# Redesigning a nanobody against *Klebsiella pneumoniae* protein-tyrosine-phosphatase, change by change

Target, protein-tyrosine-phosphatase from *Klebsiella pneumoniae*: MFESILVVCTGNICRSPIGERYMRSVLPNKKIDSAGTGALIDHEADAQAKKIAKMNGLSLEGHLGRQLTPAMARQYDLILVMERIHLEQIGRIAPEVRGKTMLFGHWLNQKDIPDPYKKSDEAFAEVYKLIHQAGQQWLNKLGK

Starting nanobody, numbered sequentially along the chain: EVQLVESGGGLVQAGGSLRLSCVASGITLRKNIMAWYRQPPGNERDWVATIYISMITYADSVKGRFTVSRDNAKNTLYLQMNSLEPEDTATYYCWDNRSDIWGQGTLVTVSS

A model of the two together, with the target as the first chain:
């Protein structure tokens, strides 16, 4: 049974904080964190990300961006990335963990979850919806 | 106590097939993340495929040619390699995520 999950996007301010906090809310007994492949280190979650998450009952307060490193990646049983490009980036940053790295959207027909950064509130709402749907699928697989 | 033992490697001509086996002892493979990696001569170890429950994913370079399967009763992971190319020449390793244990590897040589 998995005990730890790392959620990864590029900046660690829009997508992966939502994924982290959602997964943490439904799997409270597991270590669930997030990081970025090119992180905005020590930045709070994006204001639009915080807004859409809060509208859906999910707090991103207290989130600070952090950079993915090989040592960090090795601490987690499962790594969930937002896009196929992140799979490539993980393969360069920490090739030893590529085999435990999977798309967050795997169970949604292997869908990339697009970057909403600097886009409309509607783009953030769609990304939230995708993360929520993908996260529910992961809950079903991990909870069994 | 945990061991992973790969077998089934050998010399094969391009276009041929091989089936690799990875037999596990000291662990149960049932719900573990397991992966195949390969290390071509003089190169770094590359990811080949991962299996987790019903999820199986492949590196782009092997999609459509390689198939992973698992026999839980035999505690064995398989890699069926078809349409082999000289670029597939490597030592193949299986890896268990939970134990972070690697097998000792089995050499596959594909001649043209």
């Amino acid at each position: 049974m998995f005990e730890s999950i790392l959620v990864v996007c590029t900046g660690n301010i829009c997508r992966s904080p939502i994924g982290e906090r959602y997964m943490r809310s439904v799997l409270p007994n597991k270590k669930i964190d997030s990081a970025g492949t090119g992180a905005l280190i020590d930045h709070e979650a994006d204001a639009q990300a915080k807004k859409i998450a809060k509208m859906n009952g999910l707090s991103l307060e207290g989130h600070l961006g952090r950079q993915l490193t090989p040592a960090m990646a090795r601490q987690y049983d499962l790594i969930l990335v937002m896009e196929r490009i992140h799979l490539e980036q993980i393969g360069r940053i920490a090739p030893e963990v590529r085999g435990k790295t999977m798309l967050f959207g795997h169970w949604l027909n292997q869908k990339d979850i697009p970057d909403p950064y600097k886009k409309s509130d509607e783009a953030f709402a769609e990304v939230y919806k995708l993360i929520h749907q993908a996260g529910q699928q992961w809950l079903n697989k991990l909870g069994k | 106590e945990v061991q992973l033992v790969e077998s089934g490697g050998g010399l094969v001509q391009a276009g041929g097939s091989l089936r690799l086996s990875c037999v596990a002892s000291g662990i149960t493979l049932r719900k573990n993340i397991m992966a195949w990696y390969r290390q071509p001569p003089g190169n770094e170890r590359d990811w080949v495929a991962t299996i987790y429950i019903s999820m199986i994913t492949y590196a782009d370079s092997v999609k459509g040619r390689f198939t992973v399967s698992r026999d839980n009763a035999k505690n064995t992971l398989y890699l069926q390699m078809n349409s082999l190319e000289p670029e597939d020449t490597a030592t193949y390793y299986c890896w268990d995520n939970r134990s972070d244990i690697w097998g000792q590897g089995t050499l596959v040589t594909v001649s043209s």

Everything you will hear about structure or binding was computed by a structure prediction model, which scored the interfaces; nothing was measured.

## S54E/T57Q/S99R

Our first mutant carried S54E and T57Q in CDR2 and S99R in CDR3, and it was predicted to bind more tightly than the starting design. S54 had only grazed the target's W107; E54 sat firmly against W107 and formed a salt bridge with the target's K141. T57 had made slight contact with H106, whereas the Q57 side chain hydrogen-bonded to the backbone of T101. Residue 99 had no steady target contact before or after. Opposite charges at E54 and K141 probably helped, but the three changes were not separated. All three carried forward into the baseline.

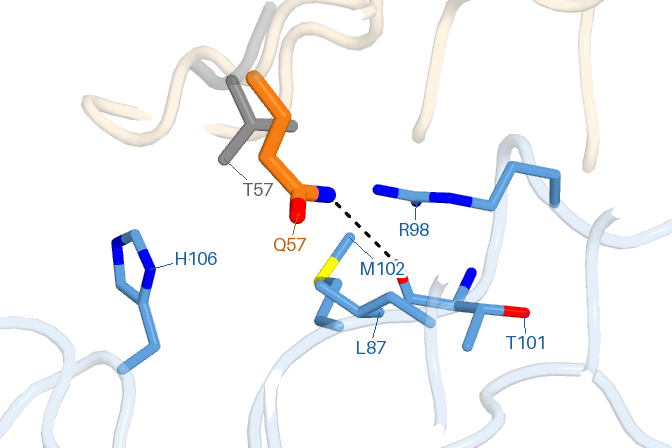
T57Q near target residues L87, R98, T101, M102 and H106, with the old side chain in gray, the new one in orange and the target in blue. These views use one predicted model apiece and draw its polar contacts as dashes; the description keeps to bonds found in a majority of the models.

## I33E/M55N/W95Q

This mutant changed one residue in each CDR, and its predicted binding was sharply reduced. In the baseline, I33 in CDR1 lay against the target's F2, K100 and M102, M55 in CDR2 touched M102, H106 and W107, and W95 in CDR3 covered G99 and K100. The model could not settle on a pose for the mutant, so its new contacts are unknown. My inference is that swapping three largely hydrophobic side chains for polar or charged ones cost too much apolar contact. Which swap mattered most, we can't say.

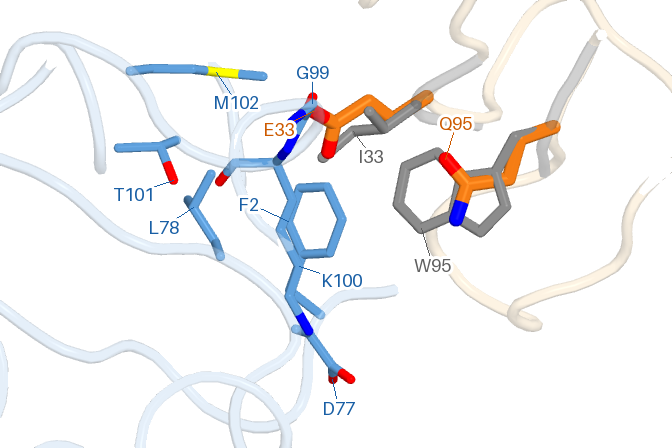
I33E and W95Q, with the mutant laid onto the earlier design's pose, near target residues F2, D77, L78, G99, K100, T101 and M102.

## K31I/Y52Q

Here K31I in CDR1 was paired with Y52Q in CDR2, and the mutant was predicted to bind far more weakly. K31 had no steady partner on the target. Y52 did: its ring rested on F2, M102 and W138. No dependable pose came back, but glutamine has no aromatic ring to offer those residues, which may explain much of the loss. The baseline stayed put.

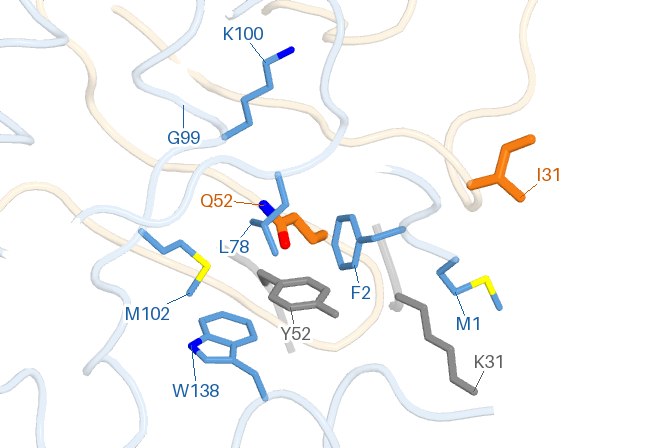
Y52Q and K31I near target residues M1, F2, L78, G99, K100, M102 and W138.

## N32E/E54T/N97Y

With N32E in CDR1, E54T in CDR2 and N97Y in CDR3, the mutant badly underperformed the baseline in silico. N32 had touched M1 only lightly. E54 had supplied the salt bridge to K141 and contact with W107, while the N97 side chain had hydrogen-bonded to the backbone of D77 and rested on K100. The mutant's own pose was unreliable. Threonine is uncharged, so it could not have kept the salt bridge, a plausible part of the loss; the other two changes may have contributed as well.

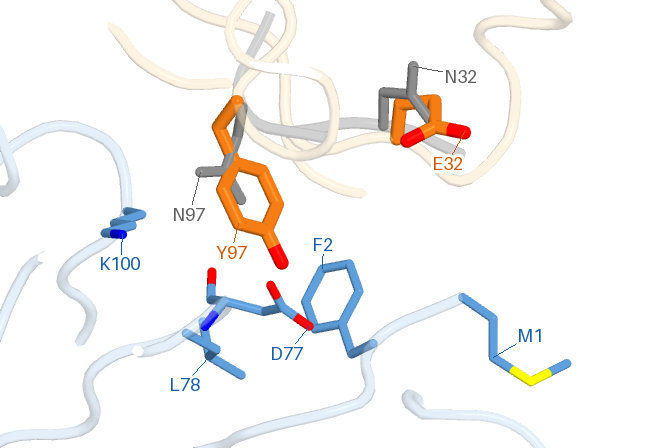
N97Y and N32E near target residues M1, F2, D77, L78 and K100.

## Y52I/I53S/N97R

Two neighbors in CDR2 changed along with N97 in CDR3, and this combination was predicted to be very harmful. Y52 had been in contact with F2, M102 and W138, I53 had brushed K141, and N97 had held the D77 backbone and lain against K100. Again there was no trustworthy pose to read. Arginine would place a positive charge near the positive K100, a likely source of repulsion, though the loss of the tyrosine ring could matter just as much.

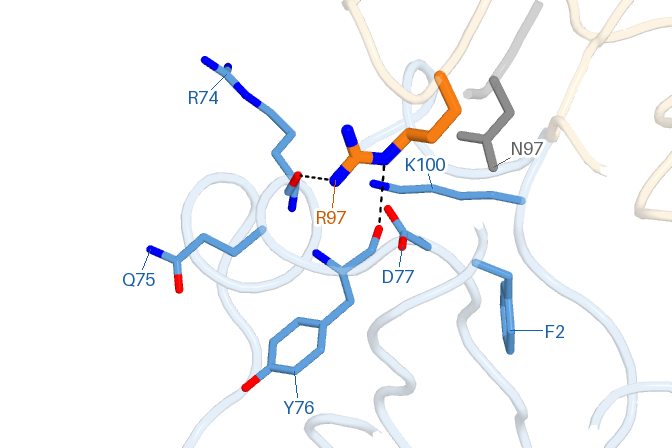
N97R near target residues F2, R74, Q75, Y76, D77 and K100.

## N32D/Y52I/E54I

This mutant joined N32D in CDR1 to Y52I and E54I in CDR2, and its predicted binding fell steeply. The baseline had Y52 against F2, M102 and W138, E54 against W107 and bridged to K141, and N32 in faint contact with M1. The mutant's pose could not be trusted. Isoleucine at 54 has no charge to pair with K141, so losing that bridge probably hurt, but the three effects remain tangled.

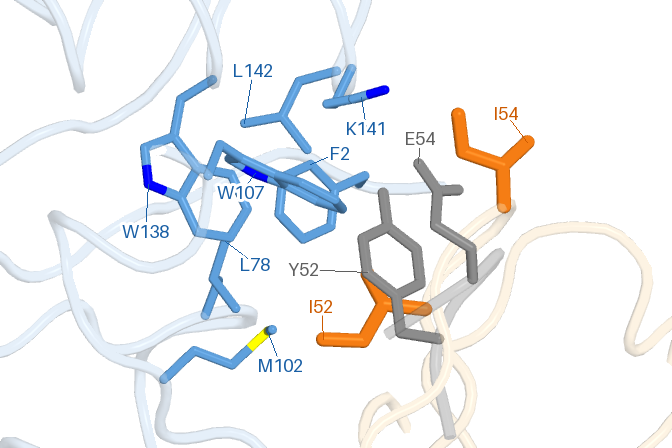
Y52I and E54I near target residues F2, L78, M102, W107, W138, K141 and L142.

## Y52V

Now a single change in CDR2, which makes it easier to read: Y52V was predicted to bind more weakly, though without the collapse seen in the combinations. V52 still touched F2 and M102 but no longer reached W138, and I33 lost its contact with M102. Valine is smaller than tyrosine and has no ring, which probably left this patch less well covered.

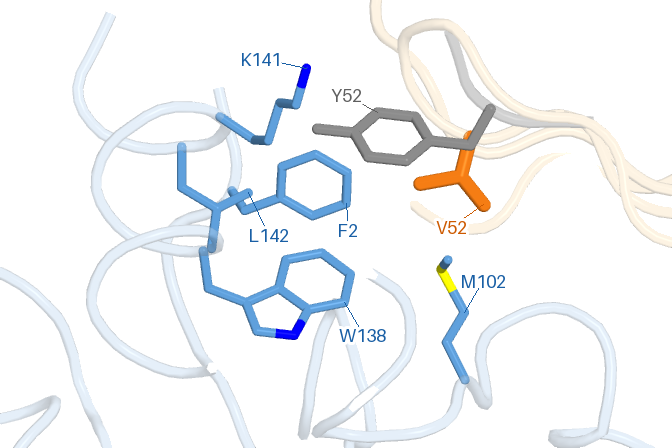
Y52V near target residues F2, M102, W138, K141 and L142.

## Y52R

The same CDR2 position received an arginine, and predicted binding dropped severely. Y52 had been lying on F2, M102 and W138. Arginine is long enough to span a distance, but it is charged and not aromatic, apparently a poor match for those largely hydrophobic neighbors. With no reliable pose, we can't see where R52 went.

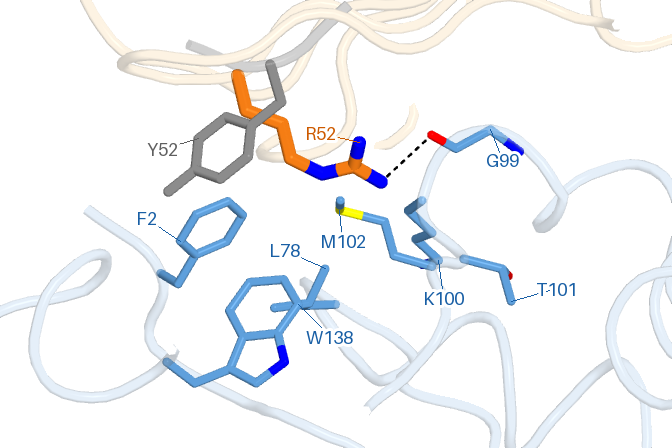
Y52R near target residues F2, L78, G99, K100, T101, M102 and W138.

## W95F

In CDR3, W95F alone was predicted to diminish binding. W95 had covered G99 and K100; F95 made only a glancing contact with E96. Nearby, the N97 side chain lost its hydrogen bond to the D77 backbone, while R98 gained one to the backbone of M1. Phenylalanine is aromatic too, but smaller, so size seems to count here. The new bond at R98 did not make up the difference.

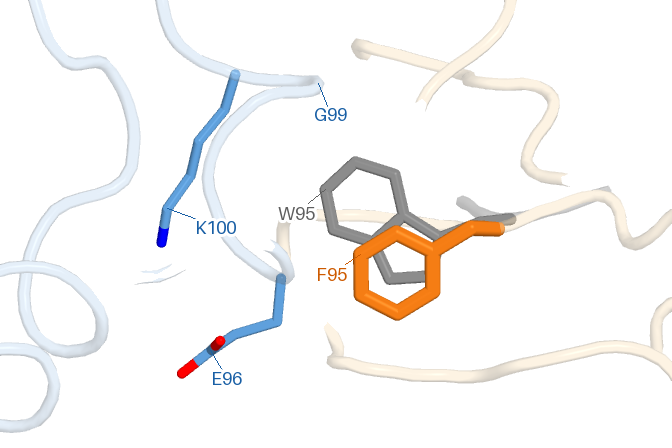
W95F near target residues E96, G99 and K100.

## M55L

Another single change, this time M55L in CDR2, and the mutant outperformed the baseline in silico. L55 kept M55's contacts with M102, H106 and W107 and added W138, while neighboring I53 came to rest on W107. Both side chains are hydrophobic and similar in size, so the gain probably reflects a better fit rather than new chemistry. L55 joined the baseline.

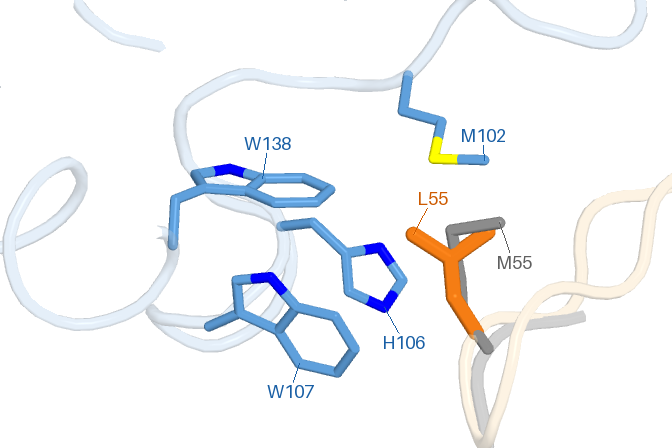
M55L near target residues M102, H106, W107 and W138.

## Y52L/E54F

Two CDR2 residues changed together, and the mutant was predicted to bind far more weakly. L52 kept F2 but lost M102. F54 touched F2, W107 and W138, yet gave up the salt bridge to K141. The whole pose shifted: I33 lost K100 and M102, I53 lost W107, and N97 gained a hydrogen bond to K100. More aromatic contact at 54 evidently did not compensate for the lost charge pair and the disruption around it.

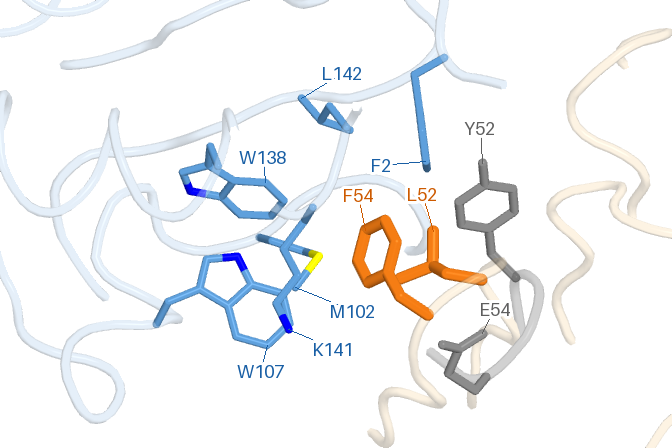
E54F and Y52L, with the old binder laid onto the new pose, near target residues F2, M102, W107, W138, K141 and L142.

## E54V

This one tested position 54 in CDR2 by itself, and E54V alone was enough to cut predicted binding drastically. V54 still touched W107, but the salt bridge to K141 was gone, and I53 lost its contacts with both W107 and K141. Because the contact with W107 survived, the missing negative charge is the likeliest explanation.

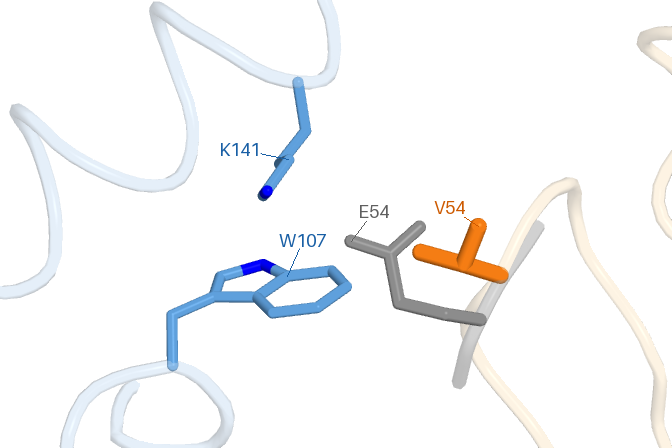
E54V near target residues W107 and K141.

## N32V/I33L/L55N

With N32V and I33L in CDR1 and L55N in CDR2, predicted binding was greatly reduced. N32 had no steady contact to lose. I33 had touched F2, K100 and M102, and L55 had touched M102, H106, W107 and W138. No firm pose emerged. The polar asparagine at 55 is a reasonable suspect among those hydrophobic neighbors, but I33L was never tested alone.

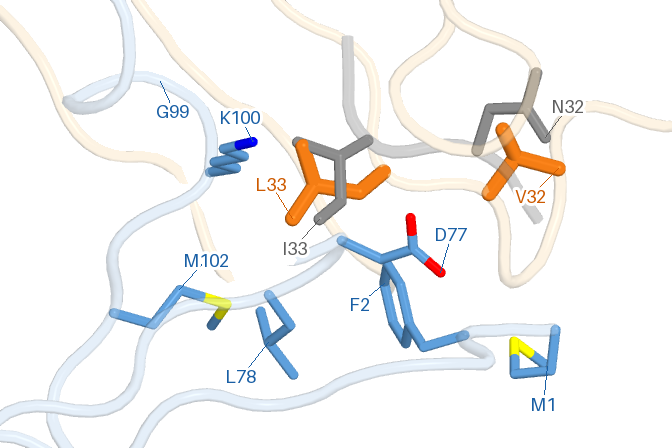
I33L and N32V near target residues M1, F2, D77, L78, G99, K100 and M102.

## L29I/Y52F

L29I in CDR1 came with Y52F in CDR2, and predicted binding was improved. F52 held on to F2 and M102 and added W138 and L142, while K31 picked up contact with M1. Residue 29 had no steady target contact in either version. Phenylalanine keeps the ring but drops the polar hydroxyl, which probably suits this hydrophobic patch, although L29I was not isolated. Both changes entered the baseline.

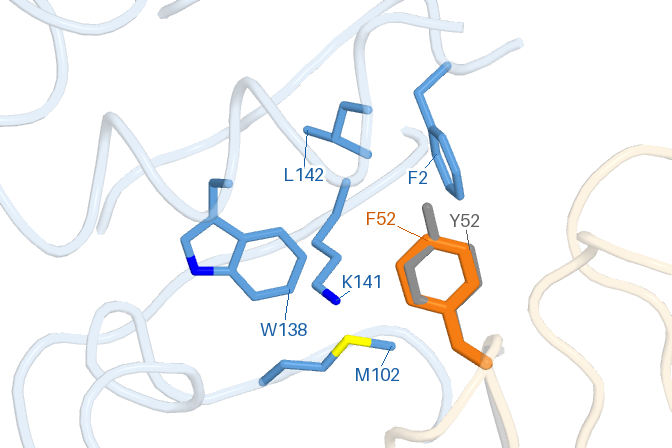
Y52F near target residues F2, M102, W138, K141 and L142.

## F52I

Position 52 in CDR2 then changed alone, and F52I was predicted to be strongly harmful. I52 still met F2 and M102 but lost W138 and L142. Around it, I33 lost K100 and M102 and E54 lost W107, while I53 gained F2. Isoleucine is hydrophobic but not aromatic, so hydrophobicity alone seems not to be enough here.

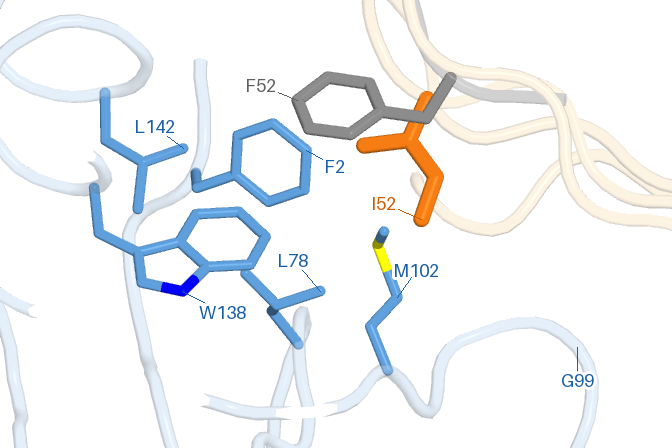
F52I near target residues F2, L78, G99, M102, W138 and L142.

## R30S/L55M/Q57N

R30S in CDR1 joined L55M and Q57N in CDR2, and the mutant underperformed the baseline in silico. Residue 30 had no steady target contact either way, and M55 matched L55's contacts. The visible loss was at 57: Q57 had hydrogen-bonded to the T101 backbone and rested on M102, while N57 only skimmed M102 and H106. Asparagine is shorter, which may be why, but the changes were made together.

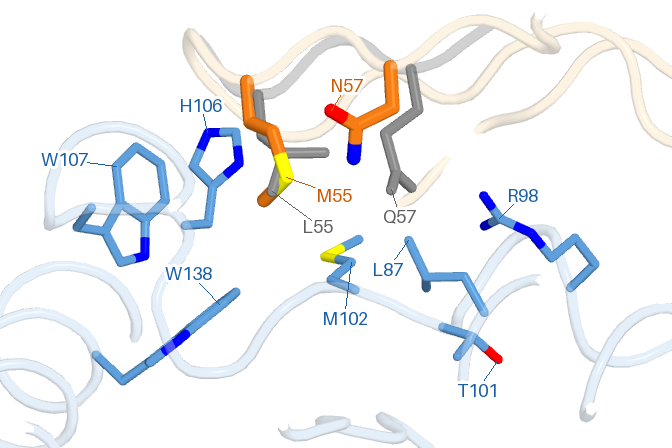
L55M and Q57N near target residues L87, R98, T101, M102, H106, W107 and W138.

## The best design

The baseline after L29I/Y52F was the best overall. It carried L29I, Y52F, S54E, M55L, T57Q and S99R, and was predicted to bind far more tightly than the starting nanobody.

Best design: EVQLVESGGGLVQAGGSLRLSCVASGITIRKNIMAWYRQPPGNERDWVATIFIELIQYADSVKGRFTVSRDNAKNTLYLQMNSLEPEDTATYYCWDNRRDIWGQGTLVTVSS

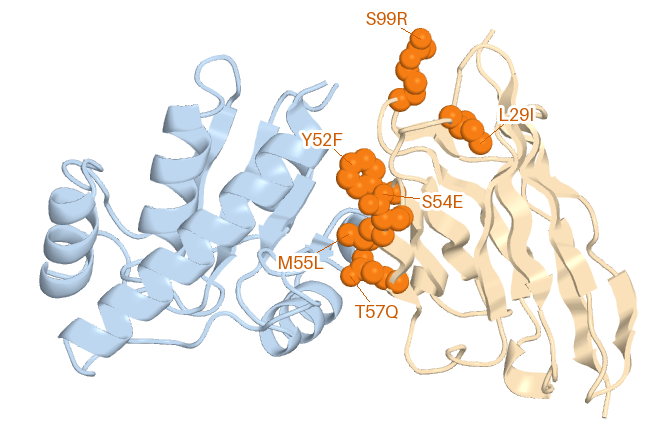
The whole final complex, with the target in pale blue, the binder in pale orange and the side chains that differ from the start as orange spheres.

## What this target wants from a binder

The predictions favored an aromatic side chain at 52, against F2, M102, W138 and L142. Phenylalanine looked best, though it arrived with L29I; valine and isoleucine each did worse alone, as did arginine.

At 54 they favored a negative charge facing K141. Every replacement of E54 lost out, and E54V did so alone.

At 55 they favored a hydrophobic side chain, with leucine ahead of methionine. Asparagine failed twice, both times in company.

At 95 they favored tryptophan's bulk over G99 and K100. At 57, glutamine looked useful for reaching the T101 backbone, but it was never isolated.

I33 and N97 also carried contacts, to F2, K100 and M102 and to D77 and K100 respectively. Their replacements were tested only in combinations, so keeping them is the cautious choice.

What to avoid, on these predictions, is losing the ring at 52, the charge at 54 or the bulk at 95. Polar side chains at 55 look risky too.